# Designing a minibinder against a TetR family regulator

The target was a TetR family regulatory protein from Micromonosporaceae.

Target sequence: MSERSPAKTPRTLRARVRAEMTEEIKTVARRHLATDGANLSLRAVARDLEMASSAVYRYFASRDELLTALIIDAYNTVGEAAEQAAAAQTAPLEKWLAAGHAVRDWALANPHEWALIYGSPVPGYQAPADTITPATRVLLLLGAILTGAYEAGEIPAREPLAGRFAQELAPIAAQYSPGMPTRVIAETIAAYFQICGAISYELFGQLKNSVEDDRRGFFEFQMRNAAATAGLTGVQ

Starting binder: LKEILTKSGSKKERQTAAALIIIAALSFPQLSPKGAKKFVEELKEIFENNPDYNMSPEDLSKILEKYAQ

Modelled complex:
């Protein structure tokens, strides 16, 4: 029974049916991540959907295409969660904390998708360039928060970065973010790595028997330390 | 039309985003050192010709794939 009053054209209806089946295949594949990880089988997914294997291949020509779709969805979902959480806050430190907690909450709810995007490399799989933009959403959000705080005069002046890594970053920063210190770029990247690492090691069980009851509080402690290192000190 | 570099924000926020996404894109495994230099050179030319260029995800992907060969 159609939910829509006017009949759709054959091309519009076909596109909608294809999109719905694509999403159903991805939903079944996500369940398989829990048992098989990145070693997914399109044939096993087809079997669970009561589809011929040839029918599934019309939607995803290979395991790698299915993996790419799942990876893009995971990055976009966690990125959107972080962006929405930060947008609900006004002060830069509150945006920072909200973004970090949203990423952690998503990872705890979706540990196998987290492992897919931040876990071990998948043998024989090369992520295509299409994954880059989704993968950067959290990084770009953190950069926007620090840049906004810098523009507001809320980040104290500090010594210029020294070392060969600073010399490597400086041309990119100068070319694409003139007027912004290289330190803001470096600290954004460092904070992103620290957040992802903290979540990963928590999921991998490294706090077992030591921090059991208040892992959220320990994560916030780590987020506040990363913010302070970046010069984001909170309300003055 | 969605743009990755012009989602609401100040000029400096957009510039920070550009630097960060270029650093992330440079880590693309299929991008050789020679390909990376050409990638940076093309982006430099694009931004010099249009300082307010609003790069879409599709534009970034296409430029990356061009030099990843």
């Amino acid at each position: 029974m159609s939910e829509r009053s006017p009949a759709k054209t054959p091309r519009t209806l076909r596109a909608r049916v294809r999109a719905e089946m694509t999403e159903e295949i991805k939903t079944v594949a996500r369940r398989h991540l829990a048992t098989d990880g990145a070693n997914l089988s399109l044939r096993a997914v087809a079997r669970d959907l009561e589809m011929a294997s040839s029918a599934v291949y019309r939607y995803f020509a290979s395991r790698d295409e299915l993996l790419t779709a799942l990876i893009i969805d995971a990055y976009n979902t966690v990125g959107e969660a972080a962006e929405q959480a930060a947008a609900a806050q006004t002060a830069p430190l509150e945006k920072w904390l909200a973004a970090g907690h949203a990423v952690r909450d998503w990872a705890l709810a979706n540990p196998h998708e987290w492992a897919l995007i931040y876990g071990s490399p998948v043998p024989g799989y090369q992520a295509p360039a299409d994954t880059i933009t989704p993968a950067t959403r959290v990084l770009l959000l953190l950069g926007a928060i620090l840049t906004g705080a810098y523009e507001a005069g809320e980040i104290p002046a500090r010594e210029p970065l020294a070392g060969r890594f600073a010399q490597e970053l400086a041309p990119i920063a100068a070319q694409y973010s003139p007027g912004m210190p290289t330190r803001v770029i470096a600290e954004t990247i460092a904070a992103y790595f620290q957040i992802c690492g903290a979540i990963s090691y928590e999921l991998f069980g490294q706090l077992k028997n030591s921090v059991e009851d208040d892992r959220r509080g320990f994560f916030e402690f780590q987020m506040r330390n990363a913010a302070a290192t970046a010069g984001l000190t909170g309300v003055q | 039309l969605k743009e990755i570099l012009t989602k609401s924000g100040s000029k400096k926020e957009r510039q920070t985003a550009a630097a960060l996404i270029i650093i992330a894109a440079l880590s693309f495994p299929q991008l050789s050192p020679k390909g990376a230099k050409k990638f940076v050179e093309e982006l430099k030319e694009i931004f010099e010709n249009n300082p307010d260029y609003n790069m879409s995800p599709e534009d970034l992907s296409k430029i990356l794939e061009k030099y990843a060969q």

All structures were computed, and each effect on binding was inferred from the modelled interface rather than measured.

## The binder's second helix and its surroundings

The first design combined S10I and L20V. In the starting binder, which served as the template, Ser10 hydrogen-bonded to the target's Glu151, and Leu20 lay against Leu139, Leu140, Ile185, Thr188 and Ile189. (Residues numbered above 69 are always the target's.) Computed binding fell sharply, and no reliable complex was predicted. Isoleucine cannot make serine's side-chain hydrogen bond, and valine may be too short for this hydrophobic patch.

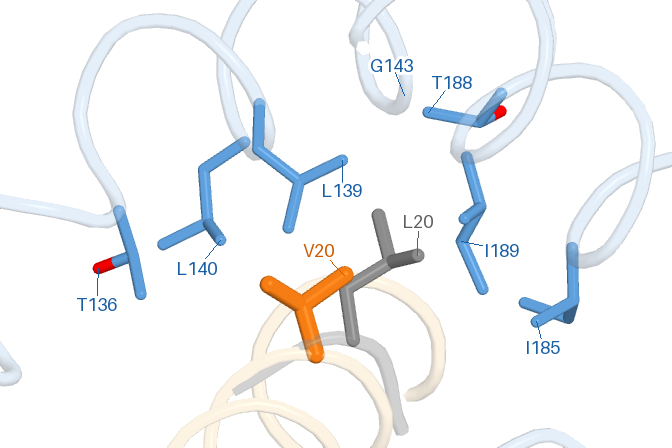
L20V near target Leu139, Leu140 and Ile189, with the old side chain gray, the new one orange and target residues blue. Only one of the repeated predictions is pictured each time, with dashes for its possible hydrogen bonds; the text counts only contacts that most of the models share.

Next came I4Y, E13W, F28Y and K44V. Ile4 had grazed Leu140, Glu13 had rested on Thr147 near the like-charged Glu151, and Phe28 had contacted Pro128 and Ala129. Lys44 had touched Gln175 and made a backbone hydrogen bond to Tyr176. Computed binding again dropped steeply. The binder could not be placed with confidence, so the cause remained unclear.

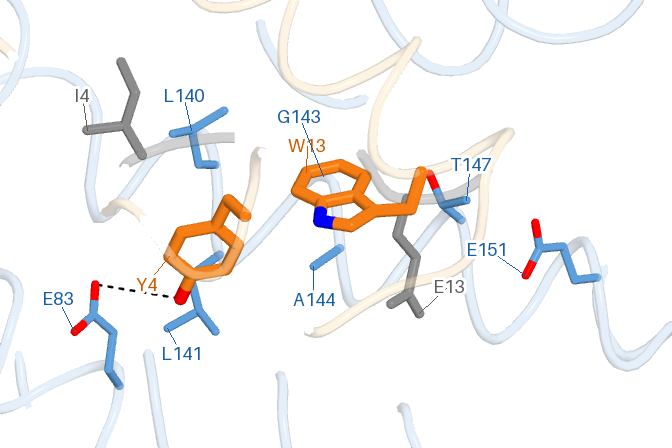
E13W and I4Y beside target Leu140, Thr147 and Glu151.

S10R and E65W replaced two hydrogen-bonding residues: Ser10, the partner of Glu151, and Glu65, which lay against Ala129 and bonded to its backbone. Computed binding went down, with no dependable pose. Arginine could in principle pair with Glu151, but any such benefit did not offset the losses.

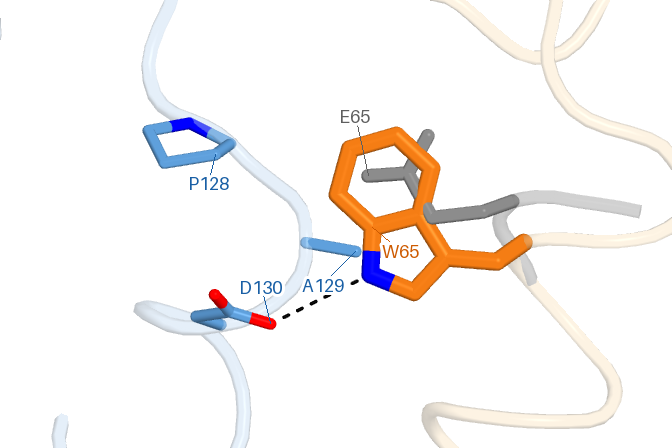
E65W beside target Pro128, Ala129 and Asp130.

The fourth design carried E13D, A24G, F28Y and L60F. Besides altering Glu13 and Phe28, it replaced Ala24, which brushed Ile132 and Thr136, and Leu60, which brushed Ile132 and Thr133. The result was a decline in computed binding. In a shifted pose, Tyr28 met Ala127 and hydrogen-bonded to Thr131, and Gln30 found new backbone partners. However, Asp13 lost Thr147 while remaining near Glu151, Gly24 and Phe60 made no lasting contact, and Leu20 left Ile185. The lost packing may have outweighed the new hydrogen bonds.

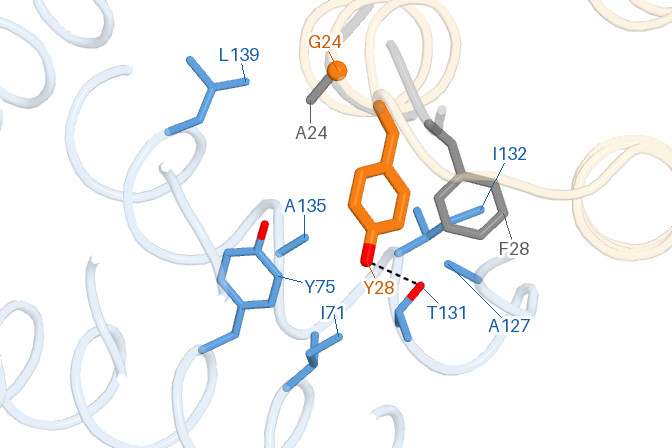
F28Y and A24G near target Ala127, Thr131 and Ile132.

A18K, L26W, F28G and L43K changed four nonpolar residues. Ala18 and Leu26 had lightly touched Tyr176 and Ile172, respectively, while Phe28 had leaned on Pro128 and Ala129, and Leu43 on Tyr176. Computed binding went far down, and the pose became uncertain. Placing two lysines near an aromatic surface while removing the Phe28 ring plausibly disrupted hydrophobic packing.

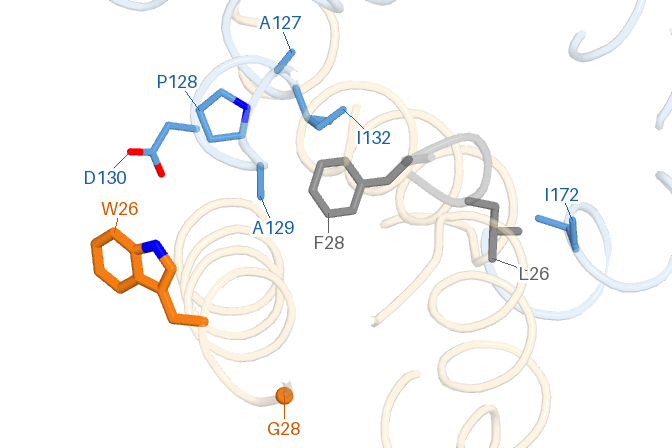
F28G and L26W with target Pro128, Ala129 and Ile172.

## The binder's third and fourth helices

I63L altered a fourth-helix residue that had no persistent contact with the target. Computed binding went up, and this design became the template. Leu63 also stayed clear of the target, and Lys44 lost its backbone bond to Tyr176, so the contacts did not explain the gain. Leucine suits helices better than the β-branched isoleucine and may have steadied the binder's fold.

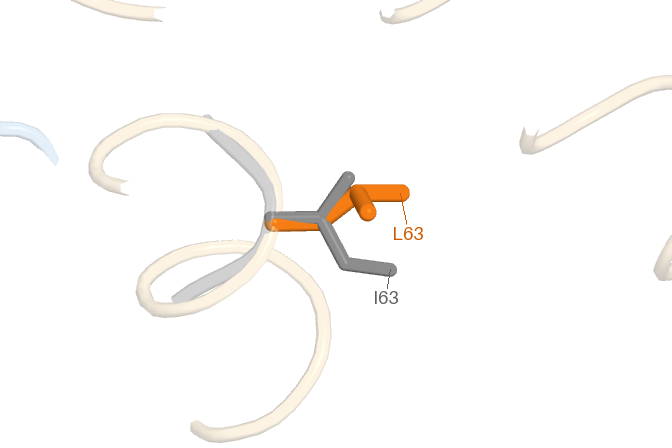
I63L, with no target residue close enough to be drawn.

G35A added a methyl group to a third-helix residue that likewise lacked a regular target partner. This single mutation sent computed binding steeply down and left no trustworthy pose. The binder may depend on a backbone geometry that glycine adopts most easily.

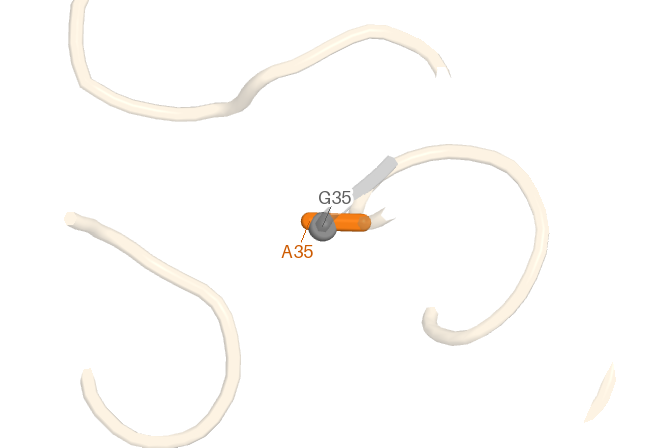
G35A, with no target residue near enough to appear.

The eighth design combined K12E, K38E, D59F and S61D. Lys12 had lain against Glu151 and Met180, and Ser61 against Ala129, whereas Lys38 and Asp59 had no stable contacts. Computed binding rose, and all four mutations entered the template. The pose shifted, with Phe59 settling against Pro171, Ile172, Gln175 and Tyr176, and Ala25 reaching Ile132. Glu12 kept the lysine's neighbours despite sharing the charge of Glu151, Glu38 skimmed Ala129, and Asp61 lost contact. An aromatic ring covering a largely nonpolar patch was the likeliest source of the gain, although it was not tested alone.

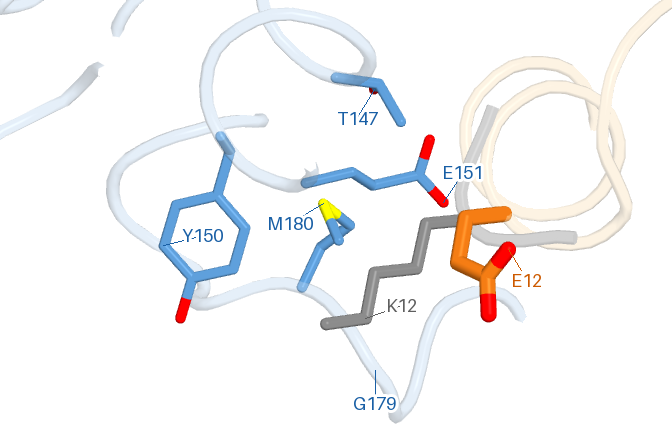
K12E among target Thr147, Glu151 and Met180.

I21N and L60V followed. In the new template, Ile21 sat against Ile132, Thr136 and Leu140, and Leu60 against Tyr176. A large fall in computed binding ensued, without a credible complex. Polar asparagine is a poor match for that mostly hydrophobic surface, and the shorter valine may have fallen short of Tyr176.

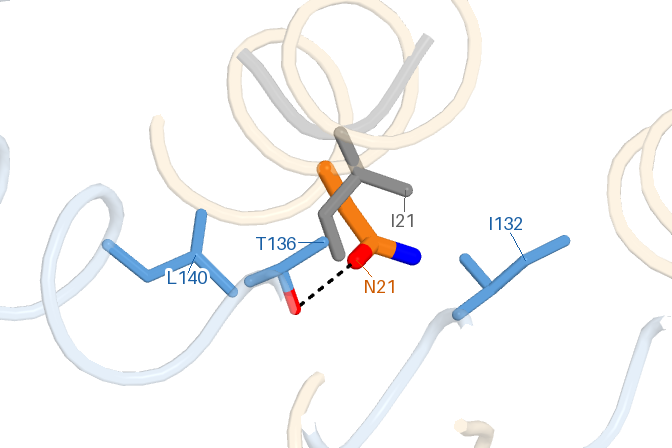
I21N facing target Ile132, Thr136 and Leu140.

L60Y, on its own, replaced the same leucine beside Tyr176. Computed binding went down. Tyr60 held no consistent contact, and its neighbour Phe59 lost Pro171 and Ile172, although Phe28 and Met55 picked up contacts elsewhere. Leucine's size and shape probably helped both to reach Tyr176 and to position Phe59.

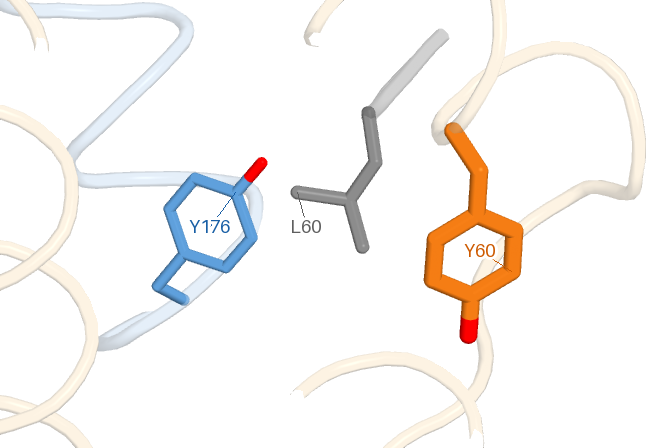
L60Y beside target Tyr176.

## The interface around target Ile132 and Glu151

F28Y, L31F, F39H and F59V were introduced together. Phe28, Leu31 and Phe39 had all gathered on Ile132, with Phe28 also reaching Ala135, while Phe59 had covered the patch from Pro171 to Tyr176. Computed binding dropped heavily, and no pose was reliable. The design probably disturbed two hydrophobic clusters at once, reshaping one and making it more polar while stripping the ring from the other.

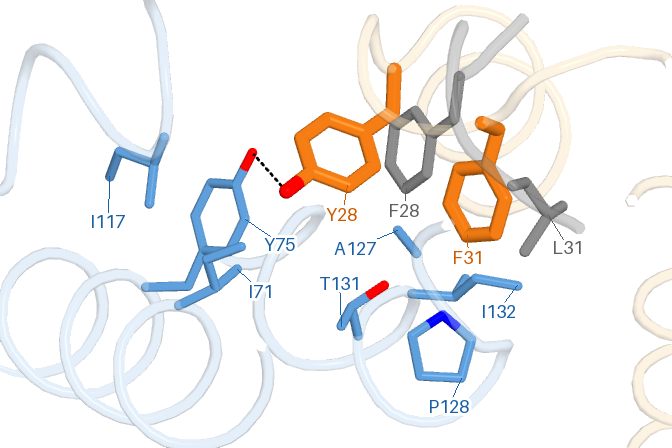
L31F and F28Y near target Ala127, Pro128 and Ile132.

The twelfth design contained L1M, E12D, E38N and Y53S. Glu12 had rested on Glu151 and Met180, while Leu1, Glu38 and Tyr53 had only grazed Thr133, Ala129 and Tyr176, respectively. Computed binding fell a long way. Met1, Asp12 and Asn38 nevertheless kept the same partners, and Asp12 remained close to a like charge. Ser53 lost Tyr176, and Ser32 lost a hydrogen bond to the Ala127 backbone, but these modest changes did not readily account for so large a fall.

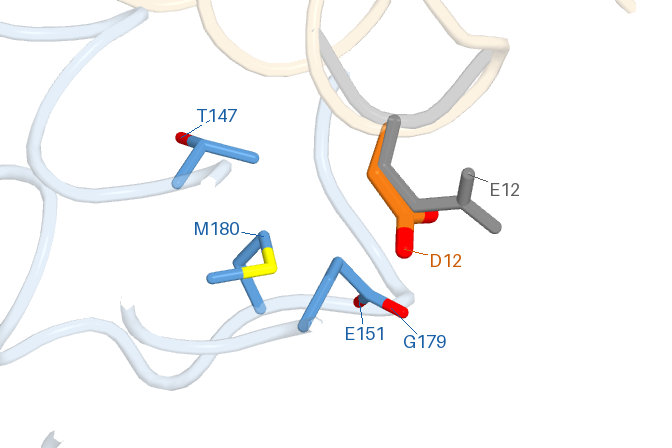
E12D near target Thr147, Glu151 and Met180.

L1M was then paired with E12L, again replacing the leucine that grazed Thr133 and the glutamate against Glu151 and Met180. Computed binding went up, and the pair was carried into the template. Met1 still only skimmed Thr133, whereas Leu12 nestled among Thr147, Tyr150, Glu151, Gly179 and Met180. Removing the charge repulsion and filling this site probably outweighed the contacts lost by Thr16 and Ile21, though the two mutations were not separated.

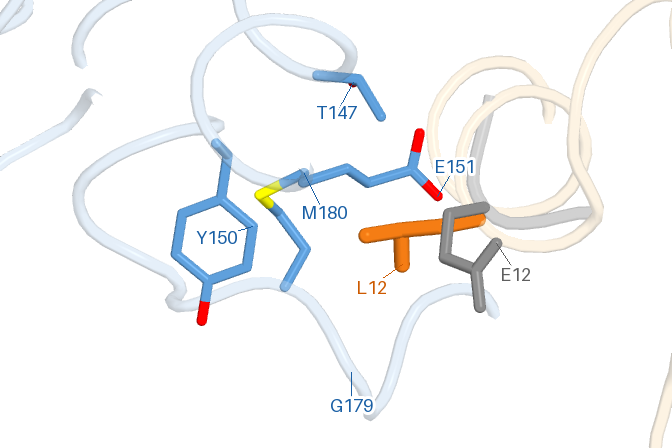
E12L among target Thr147, Tyr150, Glu151, Gly179 and Met180.

G35H replaced the glycine that now lay at the fringe of Pro128 and Ala129. Computed binding decreased. His35 touched Ala127 and Pro128 and hydrogen-bonded to the Ala127 backbone, but Ser32 lost its backbone-to-backbone bond there, and Ile21 traded Ile132 and Thr136 for Leu140. Together with the alanine result, this suggested that a side chain here unsettled the local arrangement, even when it made contacts of its own.

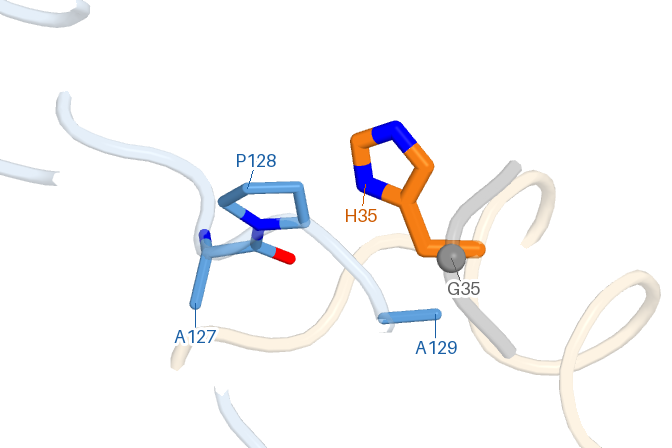
G35H beside target Ala127, Pro128 and Ala129.

M1Y and F28Y changed two peripheral residues, Met1 near Thr133 and Phe28, which by now only brushed Ala135. Once more, computed binding went down. Tyr1 lay against Ile132 and Thr133, making a backbone hydrogen bond to the latter, and Tyr28 reached Ala127. On Leu140, Ile21 gained contact as Ala17 lost it. These largely favourable-looking contacts left the decline unexplained.

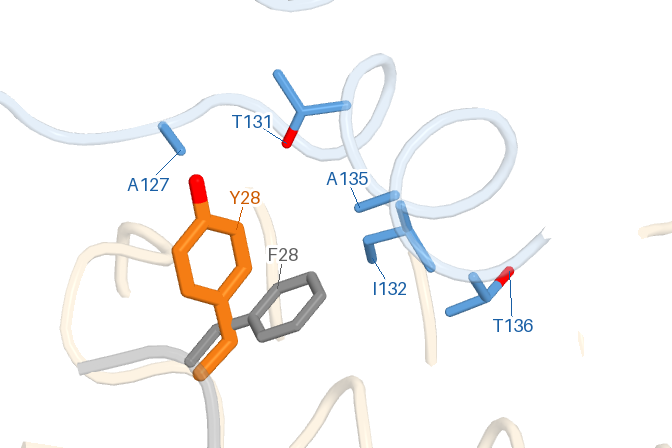
F28Y near target Ala127, Ile132 and Ala135.

L20A truncated the leucine that lay against Leu139, Leu140, Thr188 and Ile189. Computed binding plunged, and no convincing complex remained. Alanine presumably left this hydrophobic site unfilled, which was consistent with the earlier design containing valine.

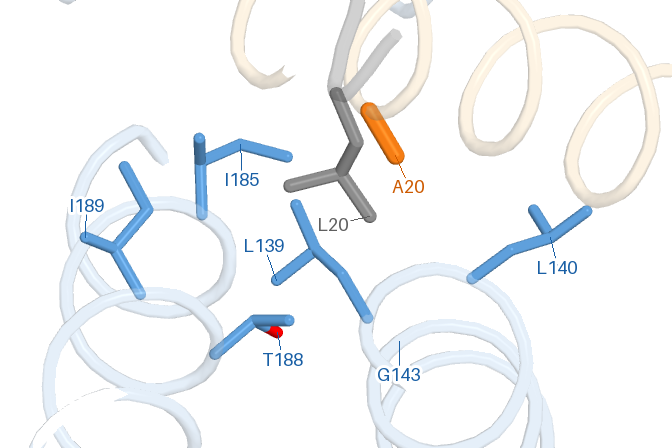
L20A facing target Leu139, Leu140, Thr188 and Ile189.

## What the target favoured

The best design was the thirteenth, which differed from the start by L1M, K12L, K38E, D59F, S61D and I63L. Its computed binding was far higher, and its interface was predicted with confidence.

Final binder: MKEILTKSGSKLERQTAAALIIIAALSFPQLSPKGAKEFVEELKEIFENNPDYNMSPEFLDKLLEKYAQ

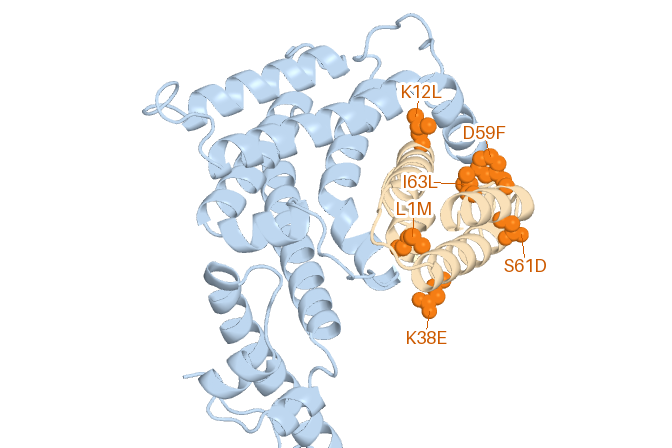
The whole final complex, with the target pale blue, the binder pale orange and side chains that differ from the start as orange spheres.

The predictions favoured a mainly hydrophobic interface. The binder's Leu20 filled the site around target Leu139 and Ile189, and Leu12 occupied the one between Tyr150 and Met180. Ile21, Ala25, Leu31 and Phe39 surrounded Ile132, while Ile22, Ile23, Phe47, Phe59 and Leu60 covered the surface around Ile172 and Tyr176. Polar residues held the edges, with Ser10 bonded to Glu151, Gln30 and Ser32 to the target backbone at Val122, Tyr125 and Ala127, and Asn54 to Gln175.

Single mutations gave the firmest guidance, favouring leucine at binder positions 20, 60 and 63 and glycine at 35. Combined mutations pointed less certainly to an aromatic ring at 59 and an uncharged, nonpolar side chain at 12. The predictions argued against shortening Leu20, adding polarity to the hydrophobic clusters, or accepting new peripheral contacts at the expense of established packing. Tyrosine at 28 appeared only in designs whose computed binding went down, although it was never tested alone.